Substitutions in a nanobody against a putative Desulfitobacteriaceae transcriptional regulator

An exposed strand edge beside a greasy patch poses two chemical problems: a binder must satisfy backbone hydrogen bonds while covering nonpolar side chains and accommodating nearby charges. This site, on a putative transcriptional regulator from Desulfitobacteriaceae, combined such a strand with helices rich in leucine and isoleucine. All structures here were modelled, and every effect on binding was computed rather than measured.

Target sequence: MLIEIDMHSSIPIYKQLKTAIVSGILSGELHEGDNLPSIRQLASDLGINLHTVRKVYEMLCDEGYIKIHRSKGAEICSPPKLNKEDLSVFEKLLLPIVIELRARDIGEERFAALMKDLWEKSIEGGNHHE

Starting nanobody: DVQLVESGGGLVQPGGSLRLSCAASGDVSGINEMGWYRQAPGKQRELVATIDNRGTAKYADSVKGRFTISRDNAKNTVYLQMNSLRPEDTAVYYCNASRDVRWGLRLIYWGQGTLVTVSS

This is the structural model for those sequences.
């Protein structure tokens, strides 16, 4: 699966890169046991700051998507199962977005439709050519 | 890092022609596709044409037969020859390039845009 990073997006590159890696795991293009490039190699390939890549790798490691080995580097893991504390973190991230949407009068019915659409896009995320 | 510089926009009469150019500079190794998008006032940005590094071109239905995209790989430059221009072709035209990196990631770059106005 080809995952696109828009270098001119208002979304920070570190967020796009993290989402790109997680999407690759979800789609099966990145398999459990696969090694990610070194921080230096990936930063060079993307033309971005080393600290940006390091930040993404640290986040992925903290969240259980990768392990860092001294001799093997970063290795893809099976993601942990979603527990109640994890869900609470996601709720806190979503709340500001929901508040803004409600302030712009989205309405509950349109909000539910938006969520369903996003769910389907995440499953269909393999069509990155568009 | 990749920079895209467009040129060739302007005012032209219906039925006229323009040739747009877009030069890529910087870290141009690995650019696999270049192309043109356009955005008319009040509309979403839409694809016009793309061309890959092997010369395979794709066109939006609205421009087939009137527009021709070409690429000079040595200069990392893409061209859009626009013939038989119509008022509905009026838009800001953006150059676009993609560069593949390892393990399936693609970086997308945009130019600043060049205005094409088709009007009598």
């Amino acid at each position: 699966m080809l995952i696109e990073i828009d270098m001119h997006s208002s979304i920070p590159i570190y967020k796009q890169l993290k989402t790109a890696i997680v999407s690759g795991i979800l789609s099966g293009e990145l398999h459990e046991g696969d090694n990610l490039p070194s921080i230096r190699q990936l930063a060079s390939d993307l033309g971005i700051n080393l600290h940006t890549v390091r930040k993404v790798y640290e986040m992925l490691c903290d969240e259980g998507y990768i392990k860092i080995h001294r001799s093997k580097g970063a290795e893809i893991c099976s993601p942990p199962k979603l527990n109640k504390e994890d869900l609470s973190v996601f709720e806190k991230l979503l709340l500001p977005i929901v508040i803004e949407l409600r302030a712009r009068d989205i309405g509950e019915e349109r909000f539910a439709a938006l969520m369903k659409d996003l769910w389907e896009k995440s499953i269909e995320g393999g069509n990155h050519h568009e | 890092d990749v920079q895209l510089v467009e040129s060739g926009g302007g005012l032209v009469q219906p039925g006229g022609s323009l040739r747009l150019s877009c030069a890529a500079s910087g870290d141009v190794s690995g650019i696999n596709e270049m192309g043109w998008y356009r955005q008319a006032p009040g509309k979403q940005r839409e694809l016009v044409a793309t061309i890959d590094n092997r010369g395979t071109a794709k066109y939006a239905d609205s421009v087939k037969g009137r527009f021709t995209i070409s690429r000079d790989n040595a200069k990392n430059t893409v061209y859009l020859q626009m013939n038989s221009l119509r008022p509905e072709d009026t838009a800001v035209y953006y150059c676009n390039a993609s560069r593949d990196v390892r393990w399936g990631l693609r970086l997308i770059y945009w130019g600043q845009g060049t205005l094409v106005t088709v009007s009598s």

Numbering is sequential along each chain, not by an antibody scheme. The nanobody's CDR3 loop began paired with the target's strand, its Gly104, Arg106 and Ile108 making backbone hydrogen bonds to target Ile3, Ile5 and Met7. Its Trp103 lay against target Ile21, Leu30, Leu36, Pro37 and Leu42. This design was the first lead.

In trial 1, Y109V greatly reduced predicted binding. The nanobody's Tyr109 had rested on target Met7, and with valine no reliable complex could be modelled. A short, branched side chain may have been a poor replacement for the broad ring.

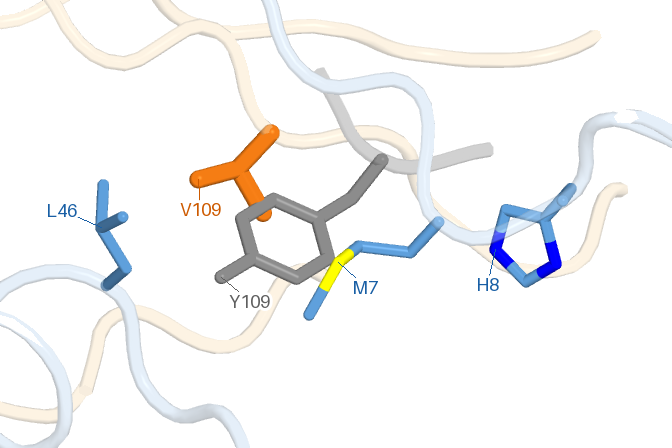
Y109V near target Met7, His8 and Leu46, with the old side chain gray, the new one orange and target residues blue. These views use one predicted model apiece and draw its polar contacts as dashes; the description keeps to bonds found in a majority of the models.

Trial 2, R106Y+L107M, was predicted to impair binding. Tyr106 kept the strand pairing and added a hydrogen bond to target Glu4, while Met107 touched the same target residues as leucine had: Ile5, Met7 and Leu46. Losing a positive charge beside Glu4 or adding flexibility at 107 could have been responsible.

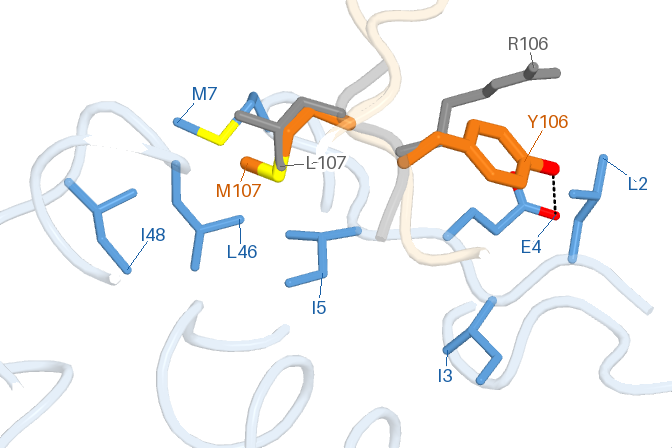
R106Y+L107M beside target Leu2, Glu4, Ile5, Met7 and Leu46.

With R102N in trial 3, predicted binding improved. In CDR3, Arg102 had formed a salt bridge with target Asp45 and leaned on Gln41; asparagine instead hydrogen-bonded to Asp45 and packed against it. A compact polar group may have suited this spot better than a long, flexible, charged one. This variant became the current lead.

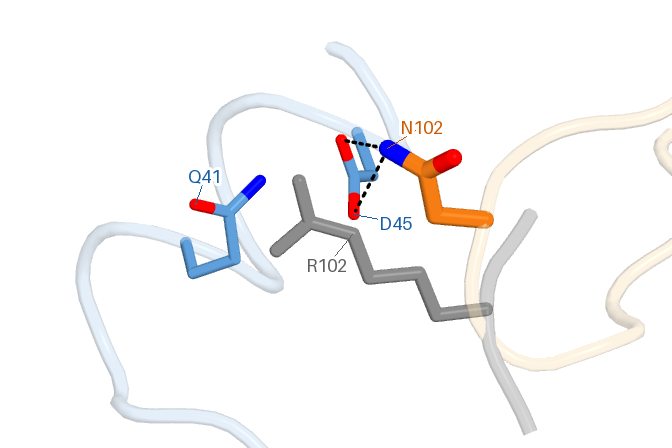
R102N with target Gln41 and Asp45.

Trial 4 introduced G30R, which scored below the current lead. This CDR1 glycine had no stable target contact, and arginine only grazed target Ser44 and Asp45, apparently gaining little from the nearby negative charge.

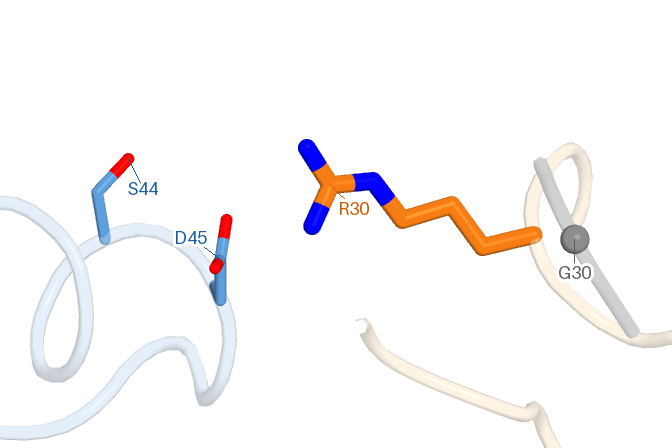
G30R near target Ser44 and Asp45.

L107V, in trial 5, was expected to give a much weaker binder. The nanobody's Leu107 had sat among target Ile5, Met7 and Leu46, and the variant had no dependable docking position. Valine is also nonpolar, but was probably too short to span the strand and helix.

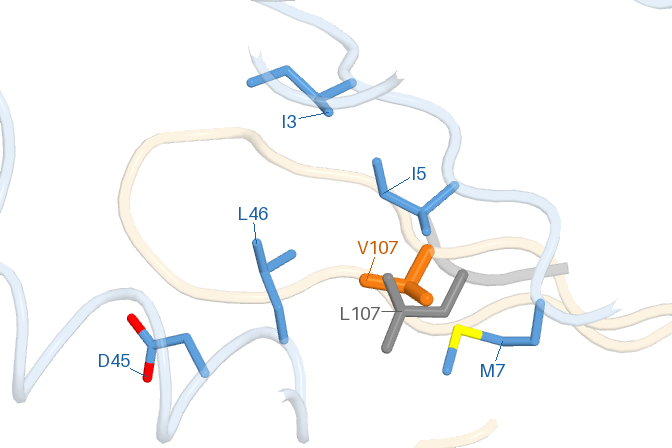
L107V among target Ile5, Met7 and Leu46.

For trial 6, G30R+A57L+K58N+N102R, the predicted effect was negative. Arg102 restored the salt bridge to target Asp45, Arg30 merely brushed that residue, and CDR2 positions 57 and 58 stayed off the interface. No single substitution could be blamed.

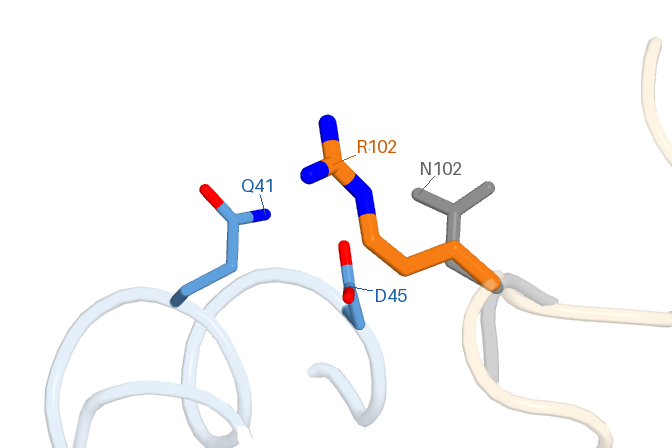
N102R with target Gln41 and Asp45.

Trial 7, D52T+S98A+G104F+I108L, was predicted to improve binding. Phe104 retained glycine's backbone bond to target Ile3 and added a ring against Ile3, Ile21, Leu30, Leu36, Pro37 and Leu42. Leu108 preserved the strand pairing but lost side-chain contact with target Ile5, while positions 52 and 98 made no steady contact. Burying the ring was a plausible explanation, though this trial did not isolate it. All four substitutions entered the current lead.

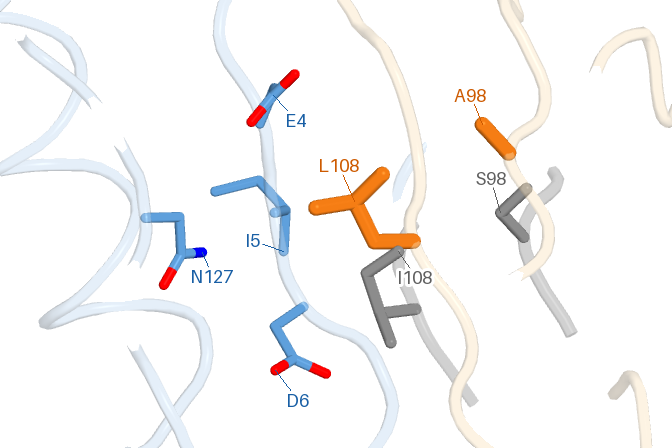
I108L+S98A with target Glu4, Ile5, Asp6 and Asn127.

F104Y left predicted binding essentially unchanged in trial 8. Tyrosine gave up target Ile21, Leu30 and Leu36 but kept Pro37 and Leu42, reached Leu2 and hydrogen-bonded to Asp45. The polar gain may have offset the lost packing. Phe104 was retained.

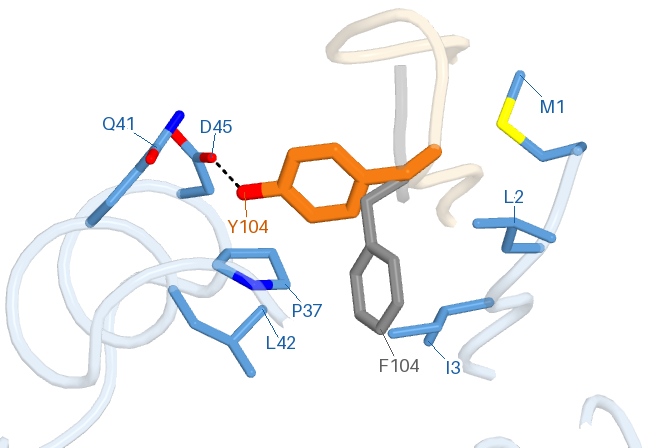
F104Y near target Leu2, Ile3, Pro37, Leu42 and Asp45.

In trial 9, F104L reduced predicted binding. Leucine touched target Leu2, Ile3 and Pro37 but fell short of Ile21, Leu30, Leu36 and Leu42. Since tyrosine had been tolerated, the patch seemed to favor a large ring over nonpolar character alone.

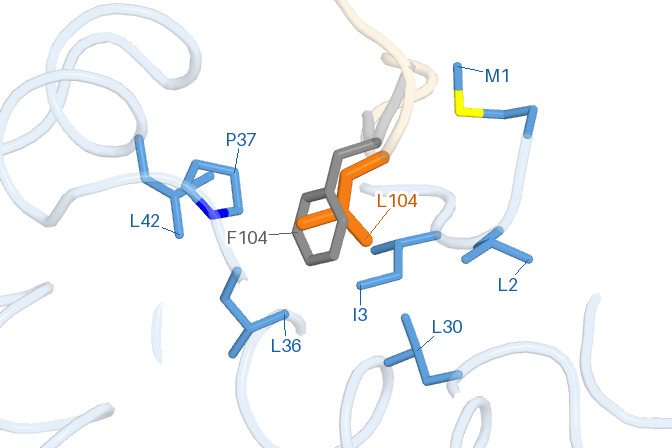
F104L near target Leu2, Ile3, Leu30, Leu36, Pro37 and Leu42.

Trial 10, E33A+R54G+V101T+F104G, scored far below the current lead. Gly104 kept only the backbone bond to target Ile3, and the nanobody's Asn102 lost its hydrogen bond to Asp45. Thr101 touched target Asp45 as valine had, and positions 33 and 54 remained away from the target. Removing the ring was the likeliest cause, although the others may have contributed.

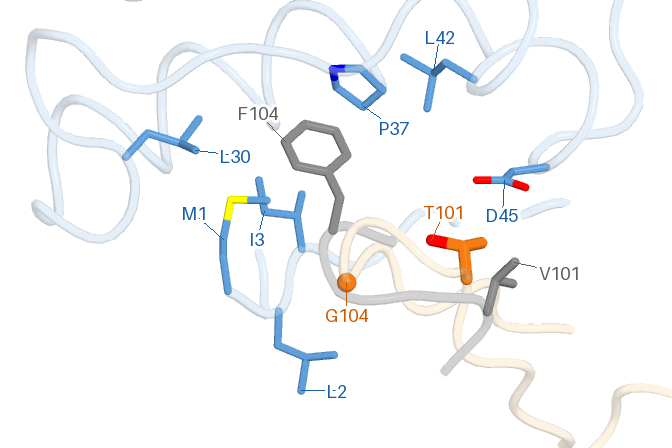
F104G+V101T near target Ile3, Leu30, Pro37, Leu42 and Asp45.

F104A+Y109F, in trial 11, was predicted to impair binding severely, and no trustworthy complex emerged. Alanine removed the ring from the target's nonpolar patch, while phenylalanine removed the hydroxyl from a residue that lay against target Met7 and His8. Their separate effects were unresolved.

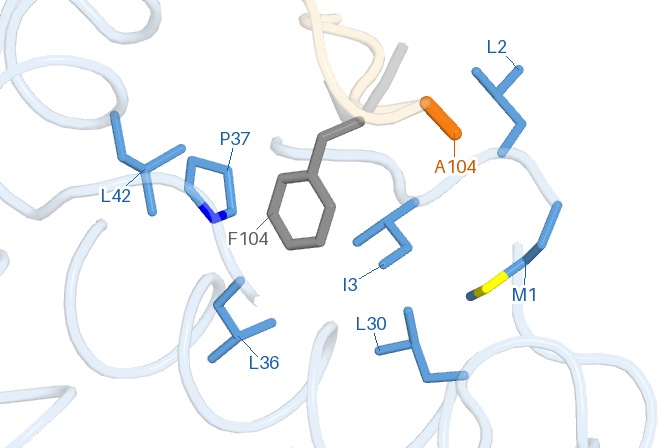
F104A facing target Ile3, Leu30, Leu36, Pro37 and Leu42.

With V101T alone in trial 12, predicted binding was about the same. Threonine resembles valine in shape but carries a hydroxyl, and this CDR3 residue moved from target Asp45 to Leu46 as the nanobody shifted. Its Arg99 gained a hydrogen bond to the Leu46 backbone, while Phe104 left target Leu36 and Pro37. These changes apparently balanced, and the lead stood.

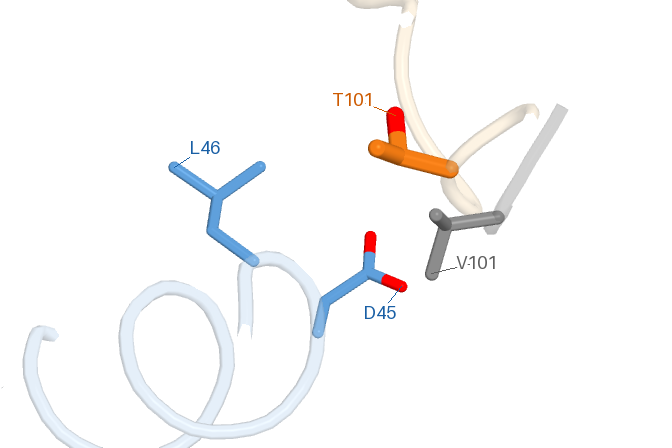
V101T beside target Asp45 and Leu46.

Trial 13 applied G30R to the current lead, with a neutral predicted effect. Like the glycine it replaced, arginine found no lasting partner on the target, and it was not kept.

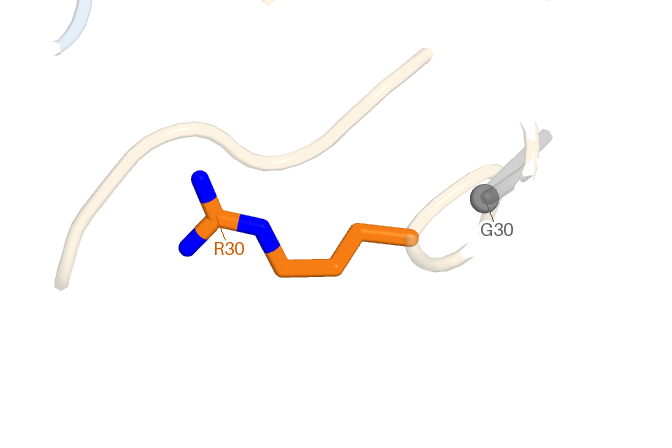
G30R, with no target residue close enough to be drawn.

L105I+Y109G, in trial 14, was expected to give a far weaker binder. The nanobody's Leu105 had nestled against target Ile3, Ile5, Asp45 and Leu46, and Tyr109 against Met7 and His8; the variant could not be placed reliably. Losing the ring may have sufficed, so isoleucine's own effect remained unknown.

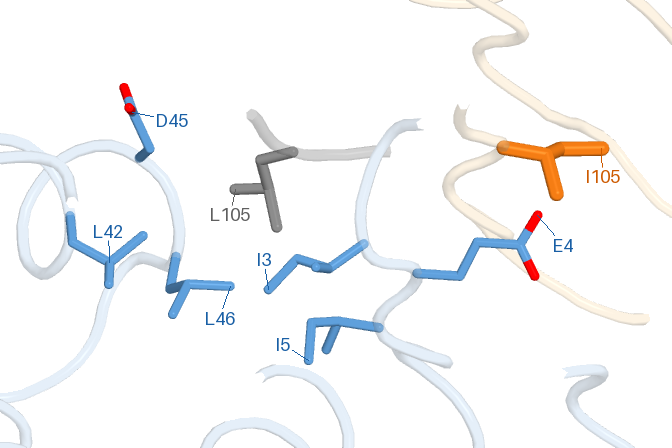
L105I, overlaid on the lead's pose, near target Ile3, Ile5, Asp45 and Leu46.

Trial 15, N102R, reduced predicted binding. Arginine replaced asparagine's hydrogen bond to target Asp45 with a salt bridge, and the nanobody's Leu105 lost contact with target Leu46. This mirrored trial 3, suggesting that fit mattered more here than charge pairing.

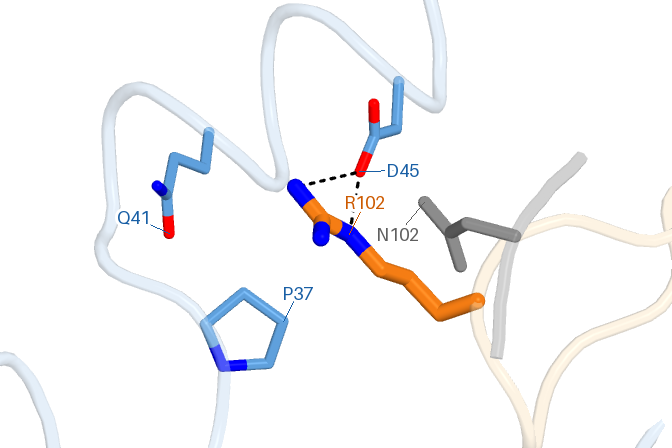
N102R near target Pro37, Gln41 and Asp45.

For G30R+V101T in trial 16, the predicted effect was positive. The nanobody shifted, Thr101 moved onto target Leu46, and the previously unengaged position 30 formed a salt bridge with Asp45. Nanobody Arg99 and Asn102 gained hydrogen bonds involving backbone atoms at the same aspartate, while Phe104 left target Leu36 and Pro37. Neither substitution had helped alone, so the shift seen with threonine may have brought arginine within reach. The pair joined the current lead.

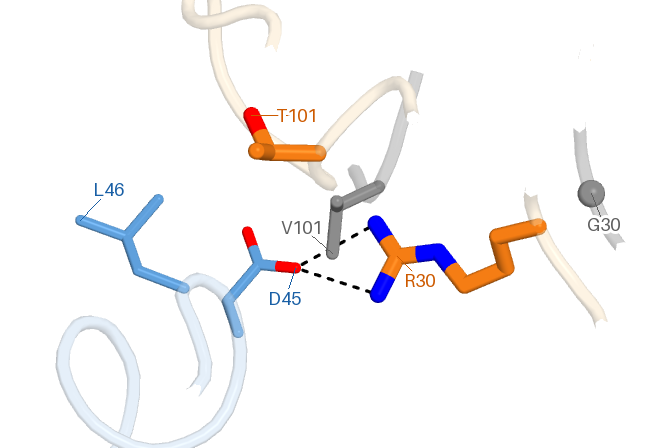
G30R+V101T with target Asp45 and Leu46.

In trial 17, Y109P sharply reduced predicted binding, leaving no credible bound arrangement. Proline removed the ring that covered target Met7 and may also have distorted the backbone next to the paired strand.

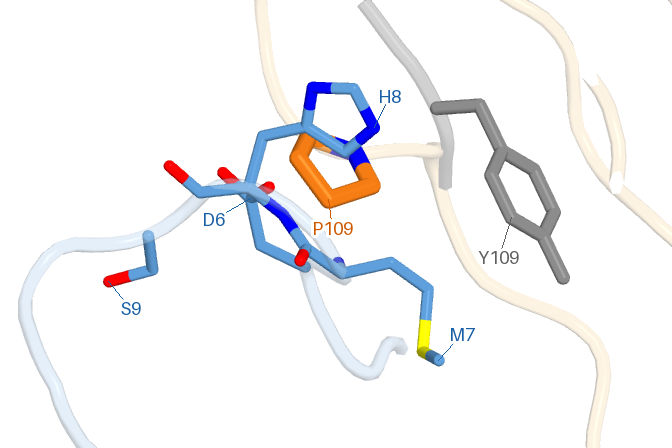
Y109P, overlaid on the lead's pose, near target Asp6, Met7, His8 and Ser9.

The best design came from trial 16 and carried G30R+D52T+S98A+V101T+R102N+G104F+I108L. It was predicted to bind far better than the starting nanobody, with a confidently modelled interface.

Final nanobody: DVQLVESGGGLVQPGGSLRLSCAASGDVSRINEMGWYRQAPGKQRELVATITNRGTAKYADSVKGRFTISRDNAKNTVYLQMNSLRPEDTAVYYCNAARDTNWFLRLLYWGQGTLVTVSS

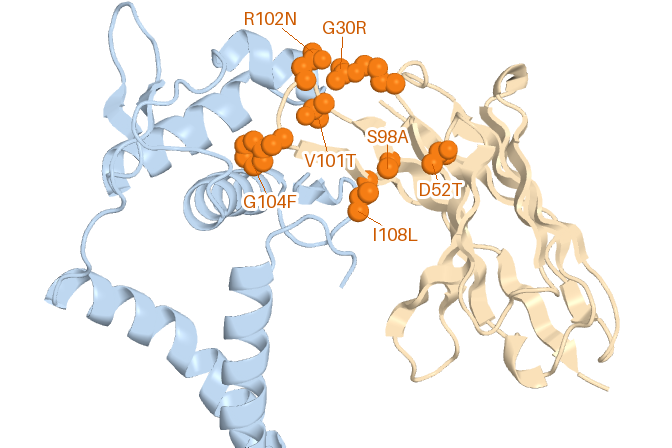
The final complex, with the target pale blue, the nanobody pale orange and side chains that differ from the start as orange spheres.

The predictions favor a CDR3 that pairs with target Ile3, Ile5 and Met7 through the backbone of positions 104, 106 and 108. Large rings cover the neighboring nonpolar surface: Trp103, never varied, and phenylalanine or tyrosine at 104, where phenylalanine finally lay against target Ile3, Ala20, Gly24, Glu29 and Leu30. Leucines at 105 and 107 reach from the strand to target Leu46, Tyr109 covers Met7, and framework Trp110 meets Asp6 and His8. Around target Asp45, the models prefer compact, polar Asn102, with Arg30 helping only alongside Thr101.

The predictions argue against a smaller side chain at 104, valine at 107, and valine or proline at 109. They also disfavor arginine at 102, even though it makes a salt bridge.